Designing a minibinder against a Polyphaga acyltransferase

A binder at this site has to cover greasy side chains, satisfy the backbone hydrogen bonds of a strand edge, and fit among charged loops, all with one surface. The target is 1-acylglycerol-3-phosphate O-acyltransferase from Polyphaga, or possibly one domain of it. All structures and binding outcomes here are computed predictions, not measurements.

Target sequence: MQLLKLQNRKRQNYGCFLKVQDVTRARYMHSKRGAFHMAISAQLPILPVVYSRYYFLDKKERRFDHGKIIMTTLPPIHTTGMTVNDIDKLMQQTRDVMIPVFQESNKEVLESVGIIPPPTTG

Starting binder: MEDFVNIFMQMEEISEDGDTRRYEILRFRIDPDMDRDDFDDLMDEMEEKLKAFVEEVIEDEGYADFILAFFRAFIEVLKEAIEEEFEEED

Modelled complex:
């Protein structure tokens, strides 16, 4: 996923998006440092988006099963009043909220492989 | 033993107070033996249904734009994963 520039209409639903699949790797979060710097400089919130791994397809095993993908949107992390000196704290805060969500969604998706879930009420 | 594979696209929304809402966005069927043209048609249908869902369910225009961006990313990930399978079969 790419960073999306905020259209500044009330600042409620826009911000910098982070690609999440690799949040468990410190190297990946470091390579995204520019995105956090941009969010701080523009005083835009971070809008974390986590999407799970998928397990329904495995080309080595030639397995193609029923399965699901979960995308999770998290609450904004506000940068109001932050400066570039806060960038490491912002990056760590963002990682800390995203990793548990990624791990839990991966567990659920893995457990769903080969199962046709009933329709969700709602 | 079944010829079709069912894929489910689920969205979760975690609000600031910690409440979680779940939405089932799409269910679609993939024939593992479908050719590239059939797969492309399925992906177009998926995108149309996704767009219709977001426009009908999400009233806030700015929020709808964010949700569409997320679902397009899902579709792109699926396309890449399944297109790699087609290339290996060719």
């Amino acid at each position: 996923m790419q960073l999306l520039k905020l259209q500044n209409r009330k600042r409620q639903n826009y911000g910098c998006f982070l690609k999440v699949q690799d949040v468990t790797r410190a190297r990946y979060m470091h390579s995204k440092r520019g995105a956090f710097h941009m969010a701080i400089s523009a005083q835009l919130p971070i809008l974390p988006v986590v999407y799970s791994r998928y397990y329904f397809l495995d080309k080595k095993e030639r397995r193609f099963d029923h399965g699901k993908i979960i995308m999770t949107t998290l609450p904004p992390i506000h940068t109001t009043g932050m400066t570039v000196n806060d960038i490491d704290k912002l990056m760590q805060q963002t990682r800390d909220v995203m990793i548990p969500v990624f791990q839990e969604s991966n567990k659920e998706v893995l457990e769903s492989v080969g199962i046709i879930p009933p329709p969700t009420t709602g | 033993m079944e010829d079709f594979v069912n894929i489910f696209m689920q969205m979760e929304e975690i609000s600031e107070d910690g409440d979680t809402r779940r939405y089932e966005i799409l269910r679609f069927r993939i024939d593992p033996d479908m050719d590239r043209d059939d797969f492309d048609d399925l992906m177009d249908e998926m995108e149309e249904k996704l767009k219709a869902f977001v426009e009908e369910v999400i009233e806030d225009e700015g929020y709808a734009d964010f949700i569409l961006a997320f679902f397009r990313a899902f579709i792109e990930v699926l396309k890449e994963a399944i297109e790699e399978e087609f290339e290996e079969e060719d």

The 90-residue binder lays its first strand alongside target G67 to T73, while its second helix covers target F17, V49, Y51 and I69. Every mutation is in the binder, and each mutant is compared with the working design, the best one so far.

1. Q: What does F4L + E24R + F70Y do to the starting design, with R24 in the second strand and Y70 in the second helix, alongside loop residue L4? A: The mutant ranks far lower and is dropped. R24 loses the glutamate's hydrogen bonds to target T120. Y70 hydrogen-bonds to the backbone of target L47 but gives up contact with target M71 and T73, and the binder shifts. Position 4 only grazes the target either way. Either loss could matter, and they cannot be separated here.

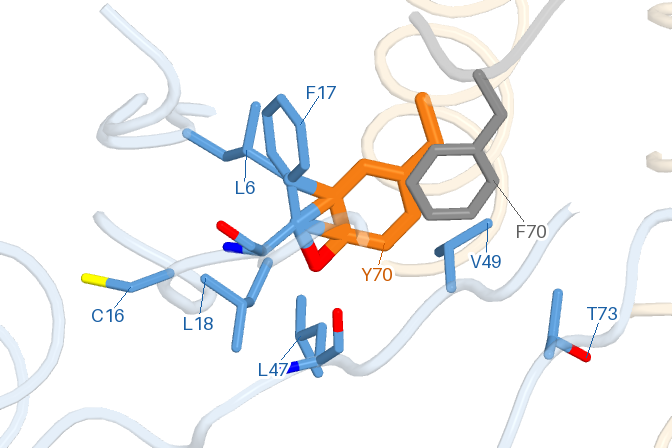
F70Y near target F17, L47, V49 and T73, with the old side chain gray, the new one orange and target residues blue. Only one of the repeated predictions is pictured each time, with dashes for its possible hydrogen bonds; the text goes by what most predictions agree on, which may be fewer bonds.

2. Q: What about E85Y, late in the second helix? A: This ranks higher and becomes the working design. The glutamate hardly reached target L57 and K59, whereas the tyrosine lies against both, along with target D58, R62, R63 and F64. The binder repositions, and its E84 loses a salt bridge to target K59. A broad ring probably suits this loop because even charged side chains have nonpolar stems to rest against.

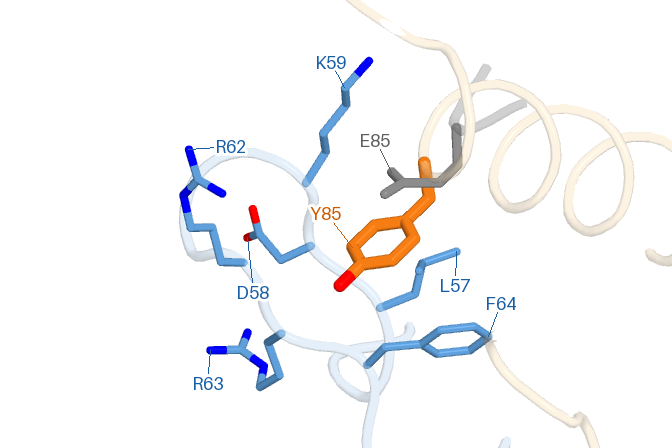
E85Y with target L57, D58, K59, R62, R63 and F64.

3. Q: How does I7L + F74L fare, in the first strand and second helix? A: It ranks higher, and both leucines are carried forward. L7 still meets target F56 and I69, and L74 still meets target Y51 and I69. Binder L78 also gains contact with target I69. The leucines may fit this nonpolar patch more comfortably, but their unchanged partners offer little explanation.

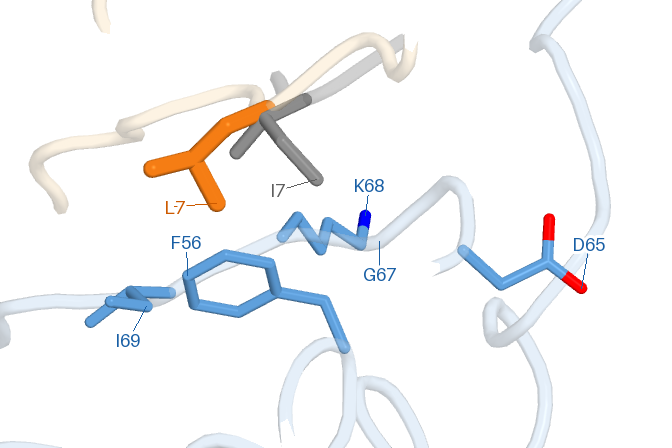
I7L beside target F56, G67, K68 and I69.

4. Q: What happens with F66D, in the second helix? A: The ranking is about the same, and the working design stays. The phenylalanine rested on target Q12 and F17, while the aspartate merely brushes target Y14. Binder F70 trades target Y51 for L47. The ring at 66 apparently contributes little in this design.

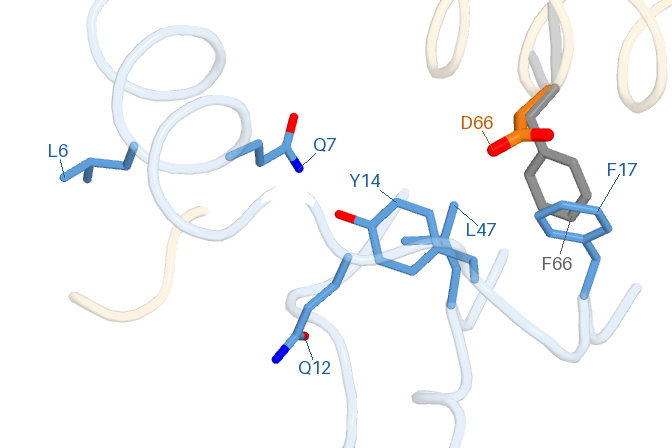
F66D near target Q12, Y14, F17 and L47.

5. Q: And N6H + G62S + A81Q, spanning the first strand and second helix? A: The combination ranks lower and is set aside. H6 keeps its backbone pairing and reaches target I116, but loses the asparagine's side-chain hydrogen bond to target H66. S62 gains a hydrogen bond to target N13, while Q81 loosens the contact alanine had with target Y54. The losses seem to outweigh the gains.

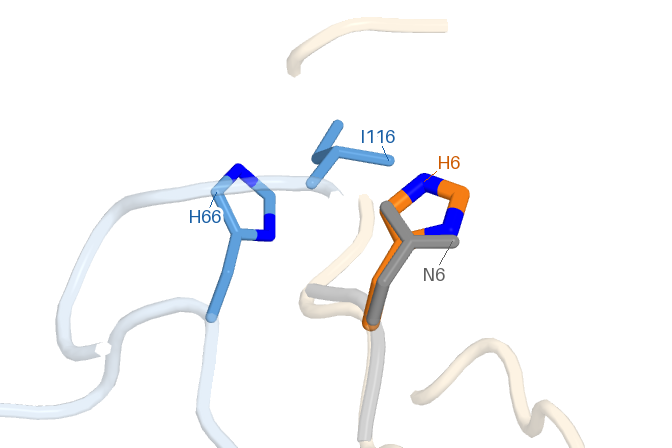
N6H with target H66 and I116.

6. Q: What is the effect of E12I, in the pairing strand? A: The mutant ranks far lower, with no reliable binding arrangement predicted. E12 lay against target I70 and T72 and paired with the backbone of target M71 and T73. Removing its charge near target E108 might look helpful, and isoleucine generally suits strands. The old contacts do not explain so large a drop.

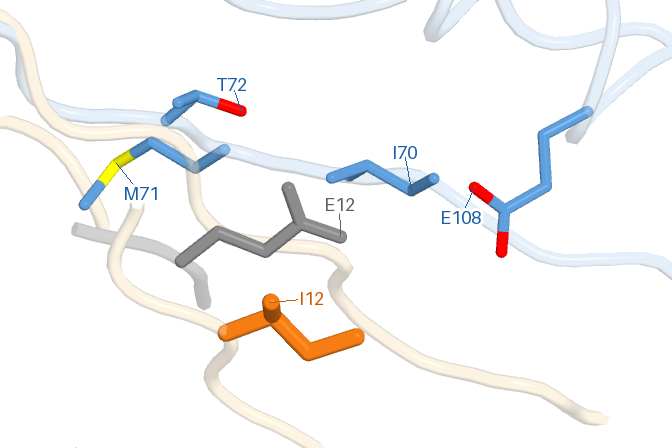
E12I laid onto the earlier design's pose, near target I70, M71, T72 and E108.

7. Q: What does E12I + G62Q give? A: It also ranks far lower and is discarded. G62 only skimmed target Q12, and the model cannot place this mutant well enough to say what the glutamine touches. Since E12I alone has the same effect, little is learned about Q62.

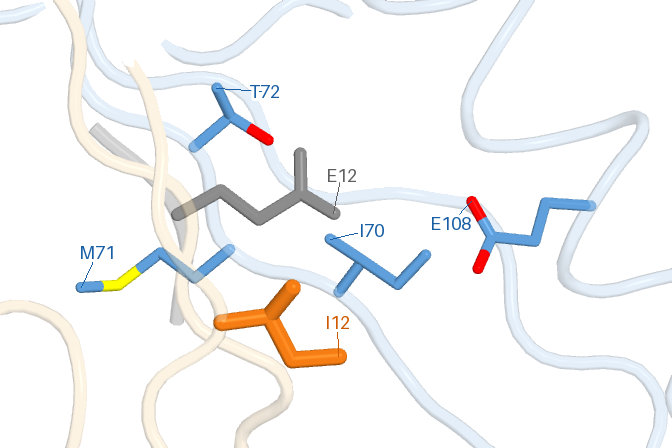
E12I overlaid on the earlier pose, with target I70, M71, T72 and E108.

8. Q: How does S15V + R22H, in the first and second strands, compare? A: Its rank is far lower, so neither is kept. Position 15 scarcely meets target P75 before or after. R22 formed a salt bridge with target E108, despite lying near the positive target K68, whereas the shorter, mostly neutral histidine holds no lasting contact. The lost bridge is the likelier cause, though it is not tested alone.

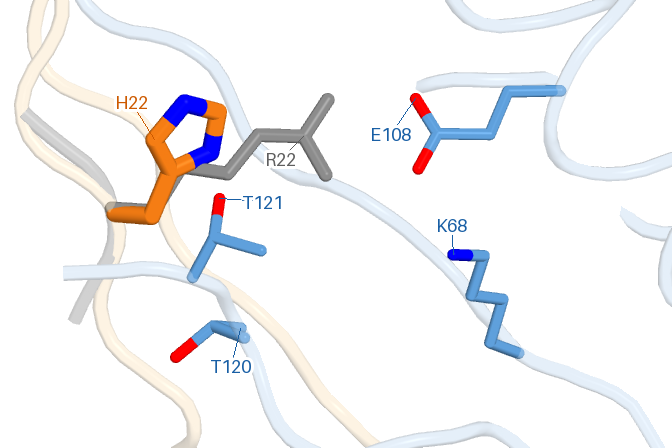
R22H near target K68, E108, T120 and T121.

9. Q: What comes of M43F, in the first helix? A: It ranks lower and is not adopted. Neither side chain has a stable contact with the target, yet binder E12 slips from target I70 and binder F66 from target Q12. The stiffer ring may disturb the binder's own packing, an indirect effect the contacts cannot confirm.

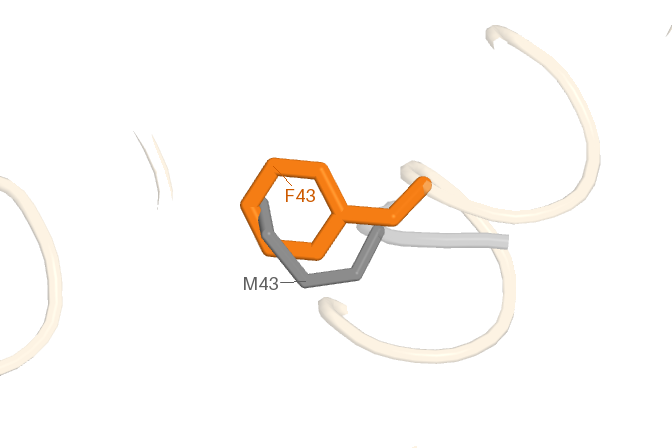
M43F, with no target residue close enough to be drawn.

10. Q: What about E16K + L74Y, in a loop and the second helix? A: The pair ranks far lower, and its placement is too uncertain to read. E16 had rested on target P75, and L74 on target Y51 and I69. Phenylalanine was accommodated at 74 earlier, so any trouble there might come from burying tyrosine's hydroxyl. The charge reversal at 16 could equally be responsible.

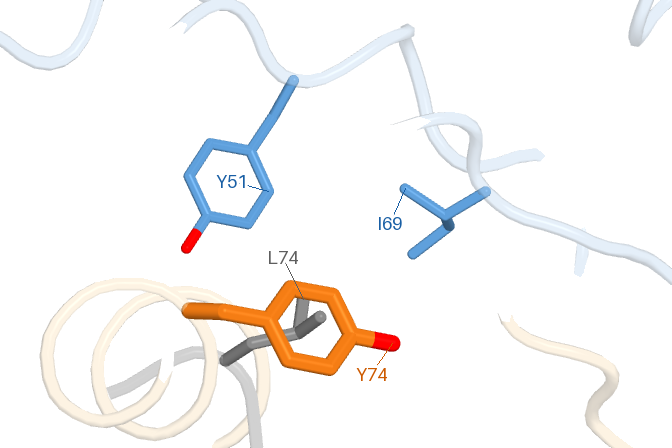
L74Y with target Y51 and I69.

11. Q: What does I14T do, toward the end of the first strand? A: This mutant ranks lower, leaving the working design in place. Threonine preserves the backbone bond to target T73 and the contact with target P75, but no longer reaches target T72 or V101. The spot seems to want isoleucine's larger nonpolar surface as well as strand pairing.

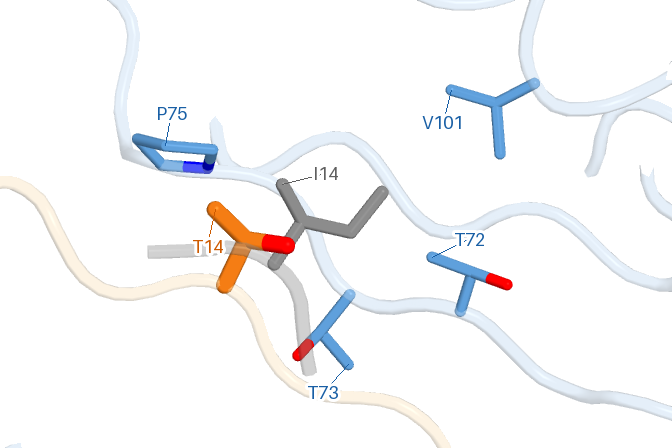
I14T among target T72, T73, P75 and V101.

12. Q: Where does E12I + Y63I land? A: It ranks far lower, without a dependable modelled complex. Y63, in the second helix, touched target L47 and hydrogen-bonded to target T73, and isoleucine has no hydroxyl to offer. But E12I is enough to account for the drop, so the cost at 63 is unknown.

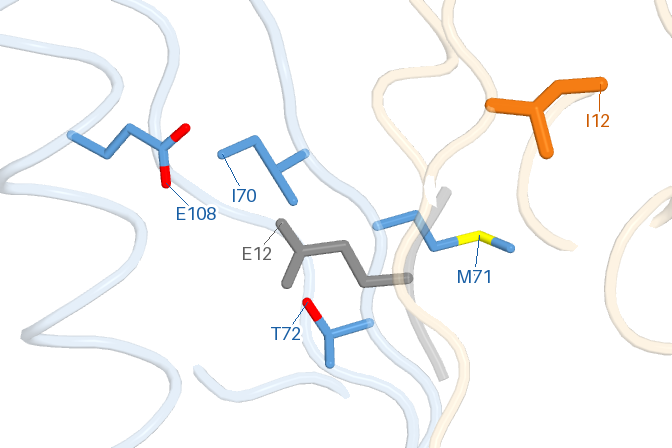
E12I superposed on the earlier pose, beside target I70, M71, T72 and E108.

13. Q: What follows from Q10F + M11L + G62Q, in the first strand and second helix? A: The mutant ranks higher and becomes the working design. F10 keeps the backbone pairing and adds a ring against target K68 and I70, while L11 draws back from target M71. Unlike glycine, Q62 reaches target R11, N13, Y14 and F17, its amide bonding to the backbone of N13 and Y14. Binder F66 also gains target M71. The added contacts at 10 and 62 plausibly both help, but their shares are unknown.

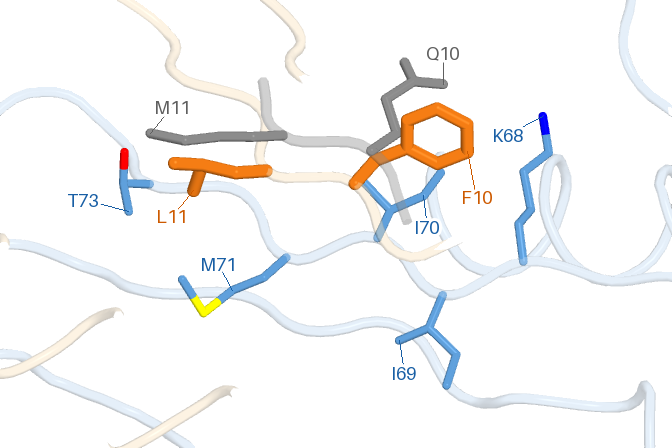
Q10F and M11L along target K68, I69, I70, M71 and T73.

14. Q: How does F8I + F10H + Y63I perform? A: It ranks lower and is left behind. Strand residues I8 and H10 retain their backbone bonds, but both lose target K68, and H10 also loses target I70. I63 still touches target L47 but gives up the hydrogen bond to target T73. This suggests that side chains add something beyond strand pairing, without showing which matters most.

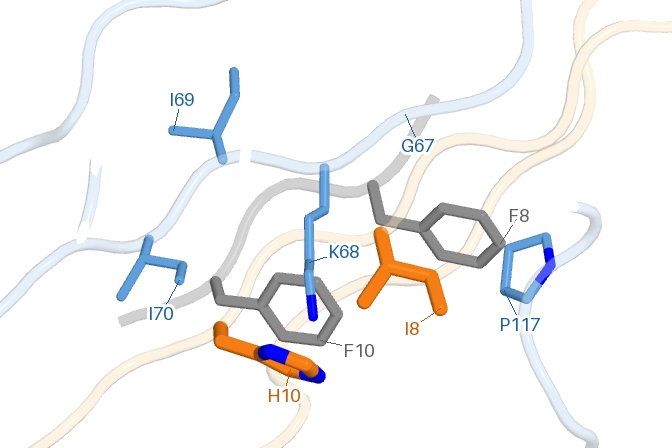
F8I and F10H beside target G67, K68, I69, I70 and P117.

15. Q: And F8Q + E61R + F86L, in the first strand and at both ends of the second helix? A: Its rank is essentially unchanged, so the working design stands. Q8 keeps its pairing and target P117 but loses target K68. R61 loses a backbone bond to target K10, and L86 largely withdraws from target F64. Binder E13 gains contact with target L6 and R9. Either the lost contacts are minor or the gains offset them.

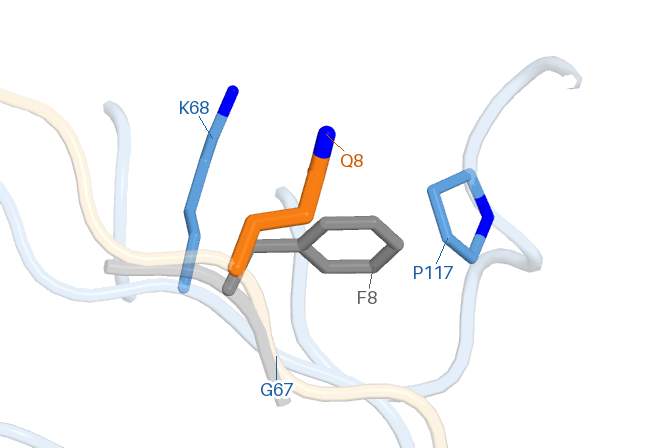
F8Q near target G67, K68 and P117.

16. Q: What results from L7M + D60E + I82V? A: These rank far lower together and are rejected. Strand residue M7 leaves target F56, and the longer loop residue E60 loses aspartate's hold on target R11 and Q12. Helix residue V82 still meets target F64. The binder moves, so some losses may follow from that movement, and no single mutation can be blamed.

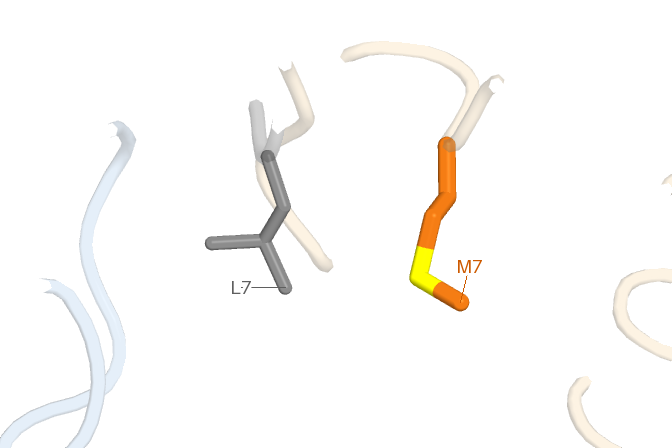
L7M with the old binder laid onto the new pose and no target residue near enough to draw.

17. Q: What does N6H + I67T change? A: The mutant ranks lower and is not retained. H6 again keeps its backbone bonds and adds target I116. In the second helix, T67 loses isoleucine's faint contact with target M71, and binder Q62 loses its bond to target N13. Both mutants carrying H6 rank lower, which casts suspicion on it, though it never appears alone.

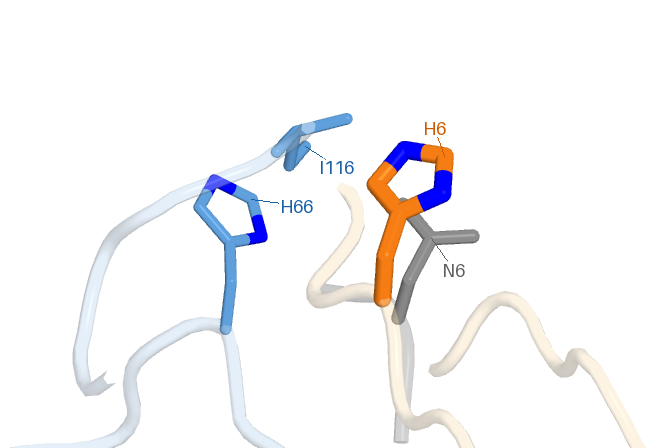
N6H next to target H66 and I116.

18. Q: What about F66D + F71Y, both in the second helix? A: The pair ranks lower, and the working design remains. F66 now covers target F17, V49 and M71, whereas aspartate only grazes F17. Y71 meets target M71 as phenylalanine did. F66D made little difference earlier, so either the ring matters more in its present setting or the new hydroxyl at 71 carries a cost.

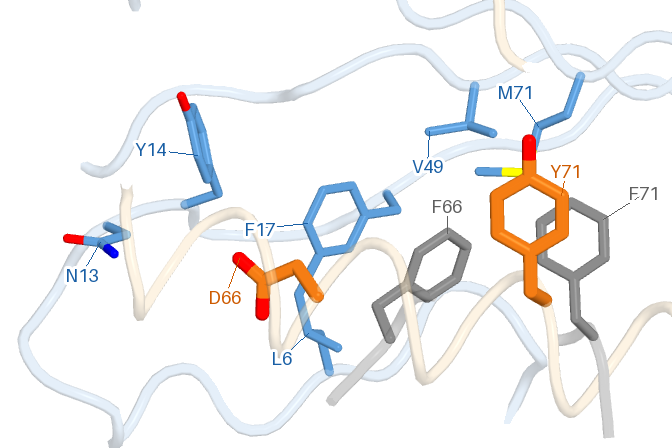
F66D and F71Y near target Y14, F17, V49 and M71.

The best design overall is mutant 13, which carries I7L + Q10F + M11L + G62Q + F74L + E85Y. It ranks far higher than the start, and its interface is predicted with confidence.

Final binder: MEDFVNLFMFLEEISEDGDTRRYEILRFRIDPDMDRDDFDDLMDEMEEKLKAFVEEVIEDEQYADFILAFFRALIEVLKEAIEEYFEEED

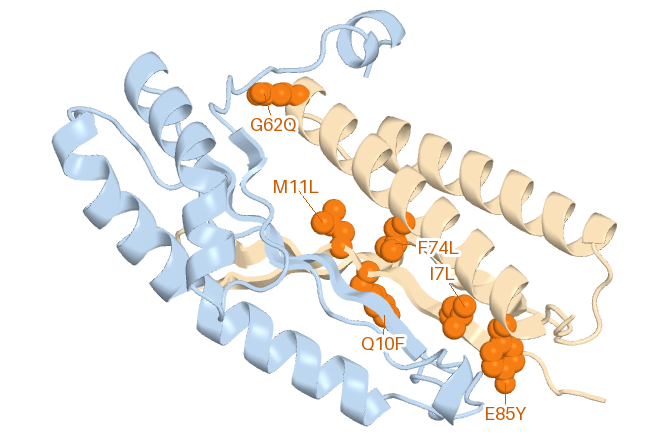
The final complex, target pale blue and binder pale orange, with side chains that differ from the start as orange spheres.

What does this target want from a binder? The predictions favor a strand whose residues 6, 8, 10, 12 and 14 pair with target G67 to T73. Along it, they favor keeping glutamate at 12 and a substantial nonpolar side chain at 14, by target V101. On the second helix, they favor an aromatic ring at 85 against the target loop from L57 to F64. Each of these three preferences rests on a single mutation.

Less certainly, since the mutations come in groups, the predictions favor phenylalanine at 10 over target K68 and I70, and leucines at 7 and 74 by target F56 and I69. The same goes for keeping F66 and F70 over the nonpolar patch around target M71. The favored polar partners are Q62 for the backbone of target N13 and Y14, Y63 for target T73, and R22 for target E108.

The predictions argue against isoleucine at 12 above all, and also against threonine at 14 and phenylalanine at 43, even though 43 lies away from the interface. Histidine at 6 or 22 and tyrosine at 70 or 74 appear only in lower-ranking combinations and deserve caution.